Designing a minibinder against a nuclear transport factor 2 family protein

A valine on a target helix, neighboured by phenylalanines and charged residues, marks this site on a nuclear transport factor 2 family protein from Kitasatospora. An 85-residue minibinder meets the site with its second and third helices and nearby loops. Every structure and outcome here is computed, and none comes from an experiment.

Target sequence: MAADLSPTDAEQIRQLLARFPHAFDNADTRALGEVFTADGVLELARTGAVFSGLEKIRVFSRDLGSRSPDQHTLDSVLTVEPDGTVRGHSRYLAIQLDGTVHNGDWFDVYVRTGDGWRIAHRRSVPRYPLRAGEA

Starting binder: MSEKEKIKEALKKAYEEALKKYGFEPLDDDKPFEDLDGNPSIFQMYVRLQDAYEKNGFEVNPEDPLYEKIKEKADKLAKEKIKKL

The two are predicted to dock like this:
Amino acid sequence: MAADLSPTDAEQIRQLLARFPHAFDNADTRALGEVFTADGVLELARTGAVFSGLEKIRVFSRDLGSRSPDQHTLDSVLTVEPDGTVRGHSRYLAIQLDGTVHNGDWFDVYVRTGDGWRIAHRRSVPRYPLRAGEA
Amino acid sequence: MSEKEKIKEALKKAYEEALKKYGFEPLDDDKPFEDLDGNPSIFQMYVRLQDAYEKNGFEVNPEDPLYEKIKEKADKLAKEKIKKL
């Protein structure tokens, strides 16, 4: 409702959040179709890179290939805005190819489709390590 | 030229050479190959490769072997050029 999701919807969105790294980090382009909407957007705030549309997100996942981080979704807070928009704020932890770790925030918009919940927009904002004029 | 600027130039050259190898024109702009903090960004190279491919009349999709060849060539060239720095 305006302040809460049903328990079923909340659990389905938590499953969606778990499916993202399983799909993206392994370049599983079929599975990405069950994660993002067709017009979904992935925005990387540090780089300024924006991948508008599922096909570009799929290609980006393939472009990373063996450089893909190993990502984990944590501590998601889900909210419903007055107009019905469903948003999520997750923490993430990423283990990179060289063994270093970084974390950040995912700011998401979700939509319910006939085949389940999907991410319509994700803005990924790194936190640590700080770039401190770039480290 | 700084180390960061040398790496950005290497990324740009790799992008241009890979596209031209397969008959594609690079984008007609001078945007640097950097993130918002001014650091070299291979992700910006990938964005530019996708955009150039579309500008030349092709649709980006994960099953396109021609795009994949261009991208793999760009990666290889970038790695080689950066290693020489």

Each trial makes replacements in the binder, starting from the best design so far, and is judged against that design.

1. Q: Binder loop residue Asp37 grazes target Arg46 and Arg131, while Asp51 in helix 2 forms a salt bridge with target Lys56. Is the D37Q, D51K variant a predicted gain, loss or neutral for binding?

A: Neutral, so the starting design stays. Gln37 hydrogen-bonds to target Arg46 and lies against Pro129, Leu130 and Arg131, while Lys51 finds no steady partner. The new loop contacts may offset the lost bridge.

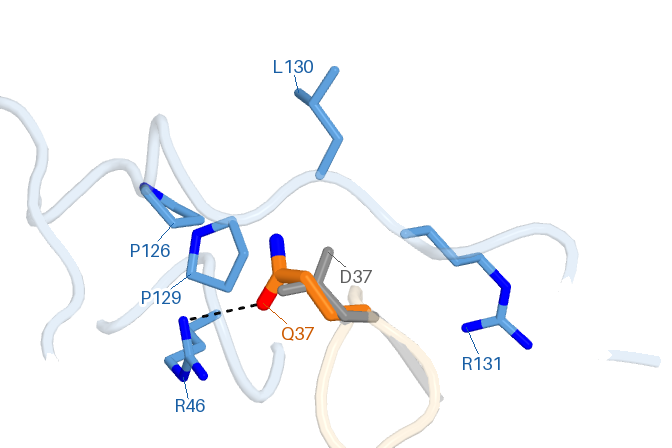
D37Q near target Arg46, Pro129 and Arg131, with the old side chain overlaid in gray, the new one orange and target residues blue. The close-ups each come from a single predicted structure, whose polar contacts are dashed; the description keeps to bonds found in a majority of the models.

2. Q: Gln44 in binder helix 2 hydrogen-bonds to the backbone of target Thr47, and binder loop residue Val60 touches target Val59. Would the Q44F, V60K variant lose grip?

A: Yes, its predicted grip loosens greatly, and it is dropped. No reliable binding arrangement emerges. A rigid ring may fit poorly beside Thr47, or a charged lysine may suit the nonpolar Val59 badly.

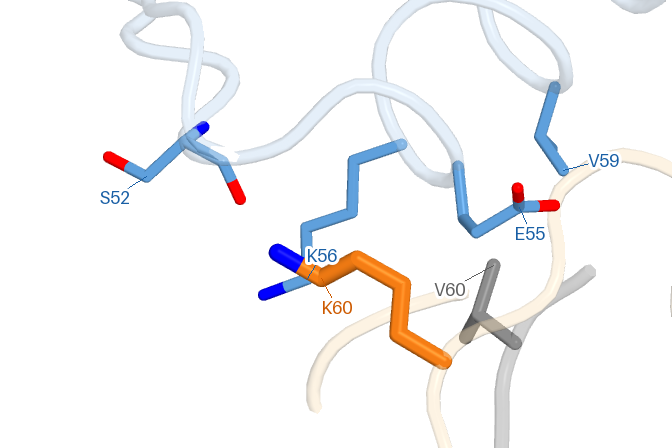
V60K overlaid on the earlier pose, near target Glu55, Lys56 and Val59.

3. Q: In the binder's loops, Leu36 shares a backbone hydrogen bond with target Arg46 and touches Gly48, and Glu63 brushes target Thr29. Tyr67 in binder helix 3 rests on target Val59 and hydrogen-bonds to Asp63. Do L36R, E63M and Y67L impair binding?

A: Yes, predicted binding is severely impaired, and none is kept. The variant cannot be placed with confidence. Leucine lacks tyrosine's hydroxyl, and the new arginine might be repelled by target Arg46, but neither effect is isolated.

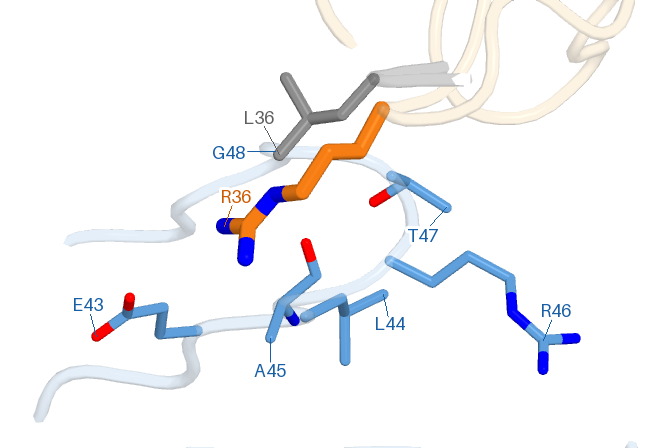
L36R overlaid on the earlier pose, near target Arg46, Thr47 and Gly48.

4. Q: Binder loop residue Asn61 only skims target Glu55 and Val59, while binder Tyr67 contacts target Val59 and Asp63. Any binding penalty from N61D with Y67I?

A: Yes, a large predicted penalty, and both are discarded. The pose is uncertain. Losing Tyr67 is a suspect shared with the previous trial, although a new negative charge near target Glu55 could also hurt.

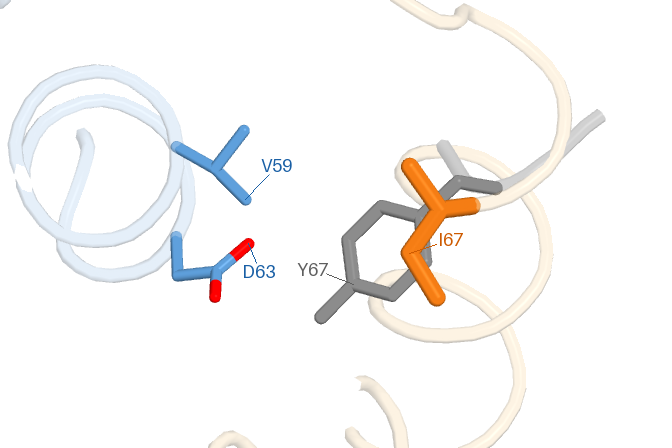
Y67I overlaid on the earlier pose, beside target Val59 and Asp63.

5. Q: Binder Leu36 contacts target Arg46 and Gly48, and binder Gln44 bonds to target Thr47. Gln50 in binder helix 2 touches target Phe51 and Val59 and hydrogen-bonds to Asp63. What is the net effect of L36F, Q44M and Q50M?

A: A net gain in predicted binding, and all three carry forward. Phe36 lies against target Arg46, His102 and Pro126, with backbone hydrogen bonds to Arg46 and Arg131. Met44 rests on target Thr47, and Met50 settles among target Phe51, Lys56, Val59 and Phe60. Broader nonpolar packing probably outweighs the glutamines' lost hydrogen bonds, though no single replacement can be credited.

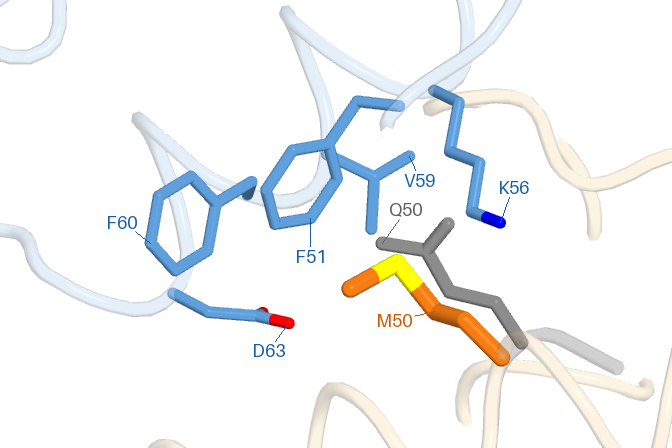
Q50M among target Phe51, Lys56, Val59, Phe60 and Asp63.

6. Q: Glu54 in binder helix 2 forms a salt bridge with target Lys56, and binder Val60 touches target Val59. Is the E54S, V60A variant a gain, loss or neutral?

A: A large predicted loss, so it is set aside. No dependable pose is found. Both side chains shrink, plausibly giving up a charge pair and some cover over Val59.

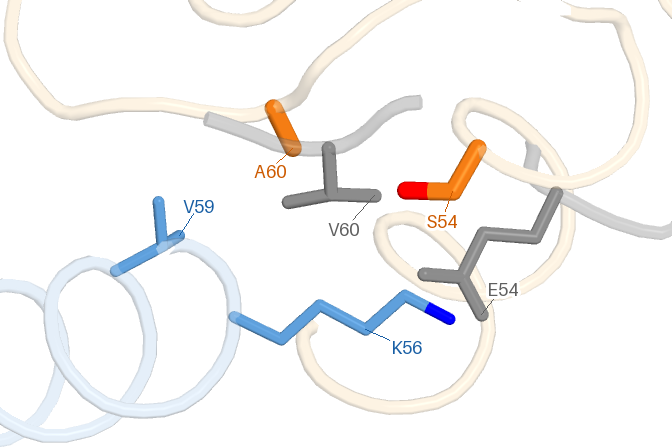
V60A and E54S beside target Lys56 and Val59.

7. Q: Binder Phe36 lies against target Arg46, His102 and Pro126, and Val47 in helix 2 meets target Phe51 and Phe60. Would the F36Q, V47I variant lose grip?

A: Yes, its modelled grip loosens, and it is not kept. Gln36 hydrogen-bonds to target Arg46 and His102 but loses the ring's packing against His102 and Pro126, while Ile47 adds target Ala49. Binder Glu68 and Lys71 also lose their salt bridges. The new polar bonds may be a poor exchange for the ring, or the bulkier isoleucine may nudge the helices.

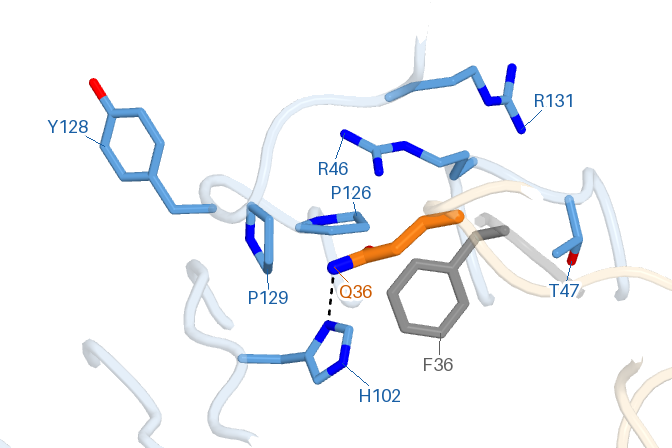
F36Q near target Arg46, His102, Pro126 and Pro129.

8. Q: Binder loop residue Pro62 sits against target Glu55, Arg58 and Val59, with a backbone hydrogen bond to target Arg62. Binder Phe36 meets target Arg46, His102 and Pro126. Do F36E and P62R impair binding?

A: Yes, computed binding is badly impaired, and both are dropped. The binder's placement is unresolved. Arginine could loosen the proline's turn and repel the target's arginines, while glutamate offers no ring for packing.

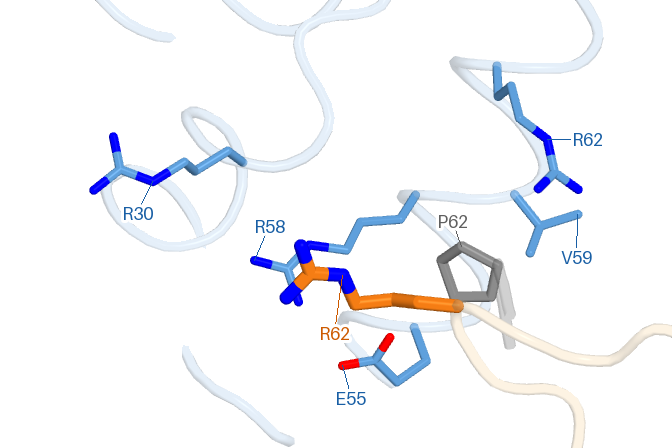
P62R overlaid on the earlier pose, near target Glu55, Arg58 and Arg62.

9. Q: Binder Phe36 rests on target Arg46, His102 and Pro126, binder Asp37 now hydrogen-bonds to that histidine, and binder Asn61 touches target Glu55. Any binding penalty from F36K, D37K and N61S?

A: Yes, a predicted penalty, so the best design so far stands. The pose shifts: Lys36 shares a backbone bond with target Arg46 and touches Thr47, Lys37 pairs with target Glu134, and Ser61 makes only glancing contact. The new salt bridge apparently cannot repay the lost packing.

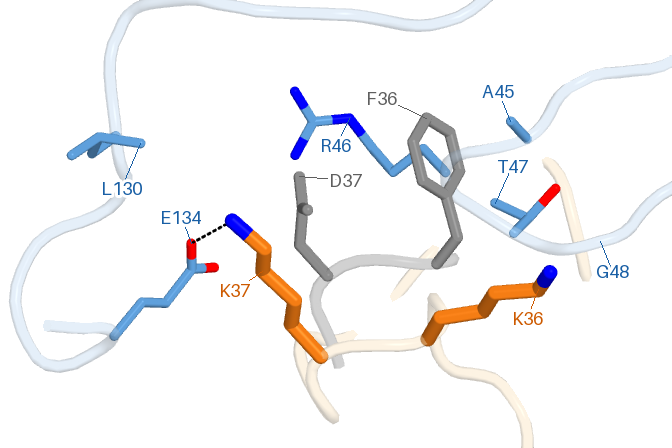
F36K and D37K, with the old binder overlaid, near target Arg46, Thr47 and Glu134.

10. Q: Binder Met50 nestles among target Phe51, Lys56, Val59 and Phe60, and binder Asn61 touches target Glu55. What is the net effect of M50E with N61Y?

A: A large net loss in predicted binding, and neither is retained. There is no trustworthy pose to inspect. Burying glutamate against nonpolar side chains would cost it its surrounding water, a likely cause, though the bulky tyrosine may contribute.

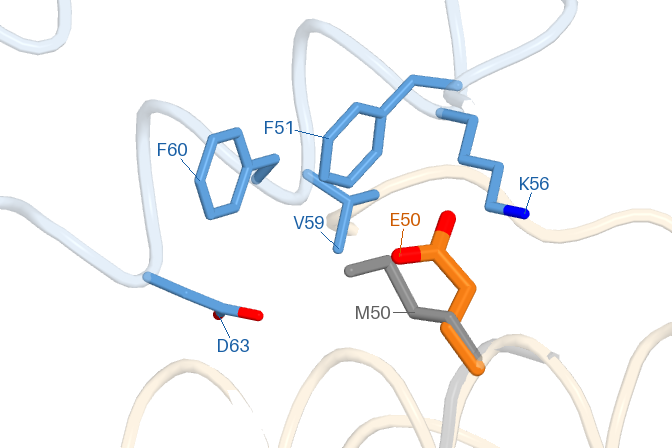
M50E overlaid on the earlier pose, among target Phe51, Val59 and Phe60.

11. Q: Binder loop residue Lys31 has no steady target contact, and binder Asp37 hydrogen-bonds to target His102. Is the K31E, D37E variant a gain, loss or neutral?

A: A large predicted gain, and both carry forward. Glu37 lies against target Pro129 and forms a backbone-to-backbone hydrogen bond with Ala132. Binder Phe36 also reaches Pro129, while losing its bond to target Arg131. The loop may be better seated, and Glu31, though still without a partner, might help through longer-range attraction to the target's arginines.

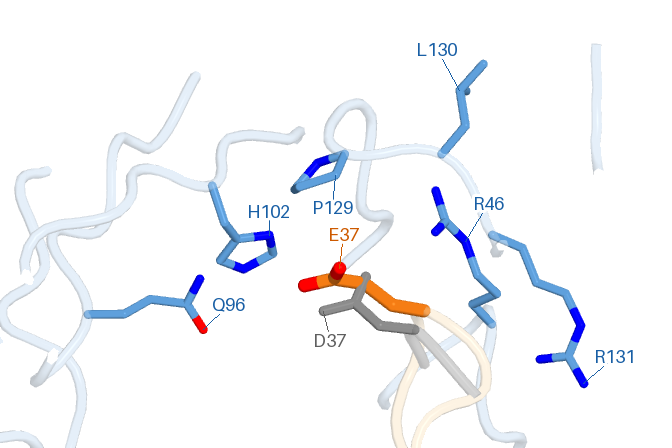
D37E near target His102, Pro129 and Arg131.

12. Q: Binder loop residue Gly38 just brushes target Arg131, and binder Pro62 sits against target Glu55, Arg58 and Val59. Would the G38H, P62E variant lose grip?

A: Yes, its grip is expected to loosen sharply, and it is discarded. No convincing complex emerges. Glycine permits unusual backbone angles and proline restricts them, so either replacement could distort a loop.

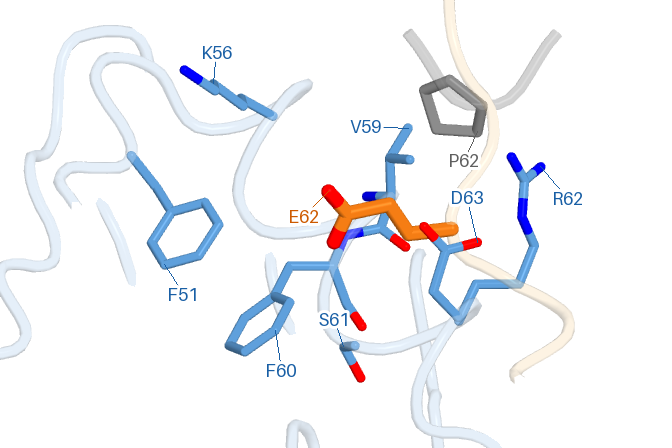
P62E overlaid on the earlier pose, near target Val59, Arg62 and Asp63.

13. Q: Neither Leu49 in binder helix 2 nor Lys79 in helix 3 steadily contacts the target. Do L49V and K79E impair binding?

A: No, they improve predicted binding, and both carry forward. Neither new residue has a steady target partner, so the contacts do not explain the gain.

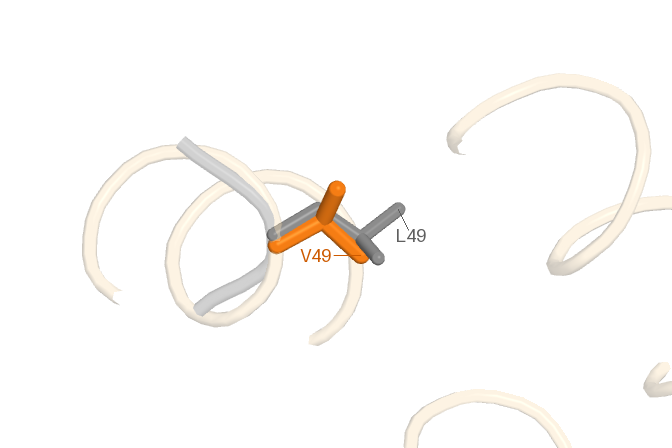
L49V, with no target residue close enough to be drawn.

14. Q: Binder Tyr67 rests on target Val59 and hydrogen-bonds to target Asp63, which also forms a salt bridge with Lys71 in binder helix 3. Any binding penalty from Y67F with K71I?

A: Yes, a heavy predicted penalty, and the pair is dropped. The pose is unreliable. The ring survives but the hydroxyl and positive charge are gone, suggesting that Asp63 needs polar partners.

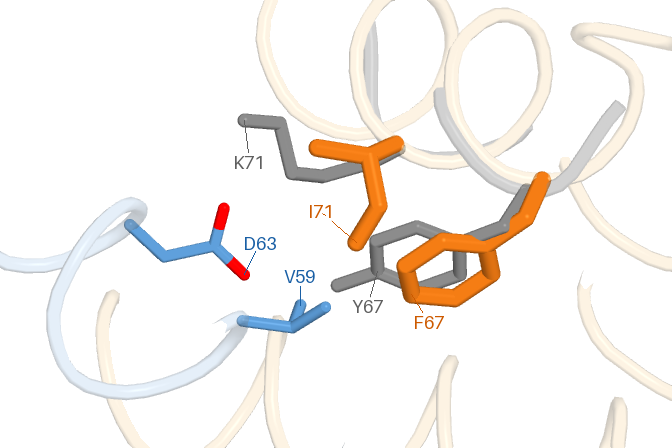
Y67F and K71I overlaid on the earlier pose, beside target Val59 and Asp63.

15. Q: In binder helix 2, Phe43 leans on target Leu64 and Arg67, and Glu54 pairs with target Lys56. What is the net effect of F43M with E54D?

A: A large net loss in computed binding, so neither is kept. Met43 touches target Asp63 and Leu64 but misses Arg67, while Asp54 keeps the salt bridge. Binder Met50 loses target Phe60, and binder Asn61 and Pro62 lose target Glu55. The missing ring or the shorter acid may unsettle packing across the site.

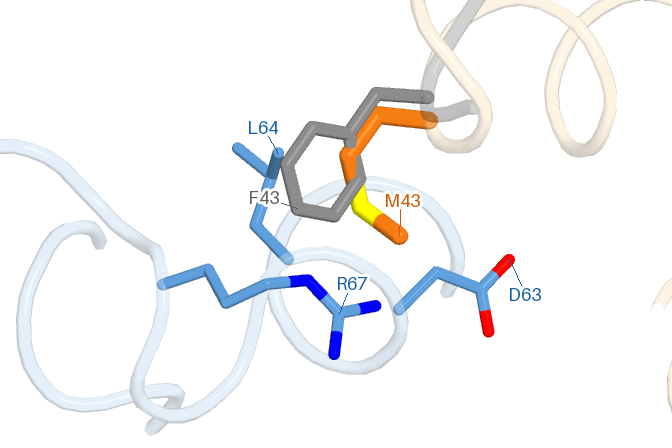
F43M beside target Asp63, Leu64 and Arg67.

16. Q: Binder Phe36 meets target Arg46, His102, Pro126 and Pro129, and binder Pro62 meets target Glu55, Arg58 and Val59. Glu68 in binder helix 3 pairs with target Arg62 but lies near the like-charged Asp63. Is the F36K, P62Y, E68K variant a gain, loss or neutral?

A: A large predicted loss, and it is set aside. No firm placement is found. Lysines might be repelled by target Arg46 and Arg62, and losing the proline may add to the cost.

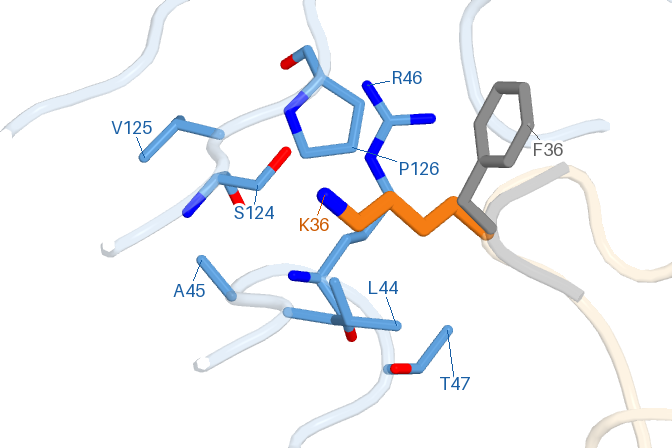
F36K overlaid on the earlier pose, near target Arg46, Thr47 and Pro126.

The best design overall comes from trial 13 and carries K31E, L36F, D37E, Q44M, L49V, Q50M and K79E. It is predicted to bind far better than the start, with a confidently modelled interface.

Final binder: MSEKEKIKEALKKAYEEALKKYGFEPLDDDEPFEDFEGNPSIFMMYVRVMDAYEKNGFEVNPEDPLYEKIKEKADKLAEEKIKKL

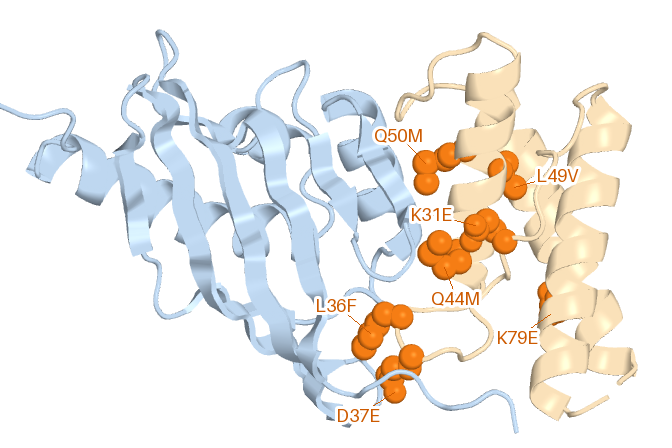
The whole final complex, with the target pale blue, the binder pale orange and side chains that differ from the start as orange spheres.

The predictions favor a nonpolar centre on binder helix 2: Val47 and Met50 over target Phe51 and Phe60, Met44 on target Thr47, and aromatic Phe43 against target Leu64 and Arg67. In the preceding loop, they favor an aromatic ring at binder position 36, facing target His102 and the nearby prolines, with glutamate at 37 beside target Pro129. Binder Val60 and Pro62 supply compact nonpolar cover for target Val59.

Around that centre, the favored designs keep polar partners: binder Glu54 for target Lys56, binder Glu68 for target Arg62, and binder Tyr67 and Lys71 for target Asp63. Because replacements always come in groups, each preference is an inference. With that caution, the predictions favor avoiding polar or charged side chains at binder position 36, charge at 50, replacement of Val60, Pro62 or Tyr67, and purely nonpolar partners for target Asp63.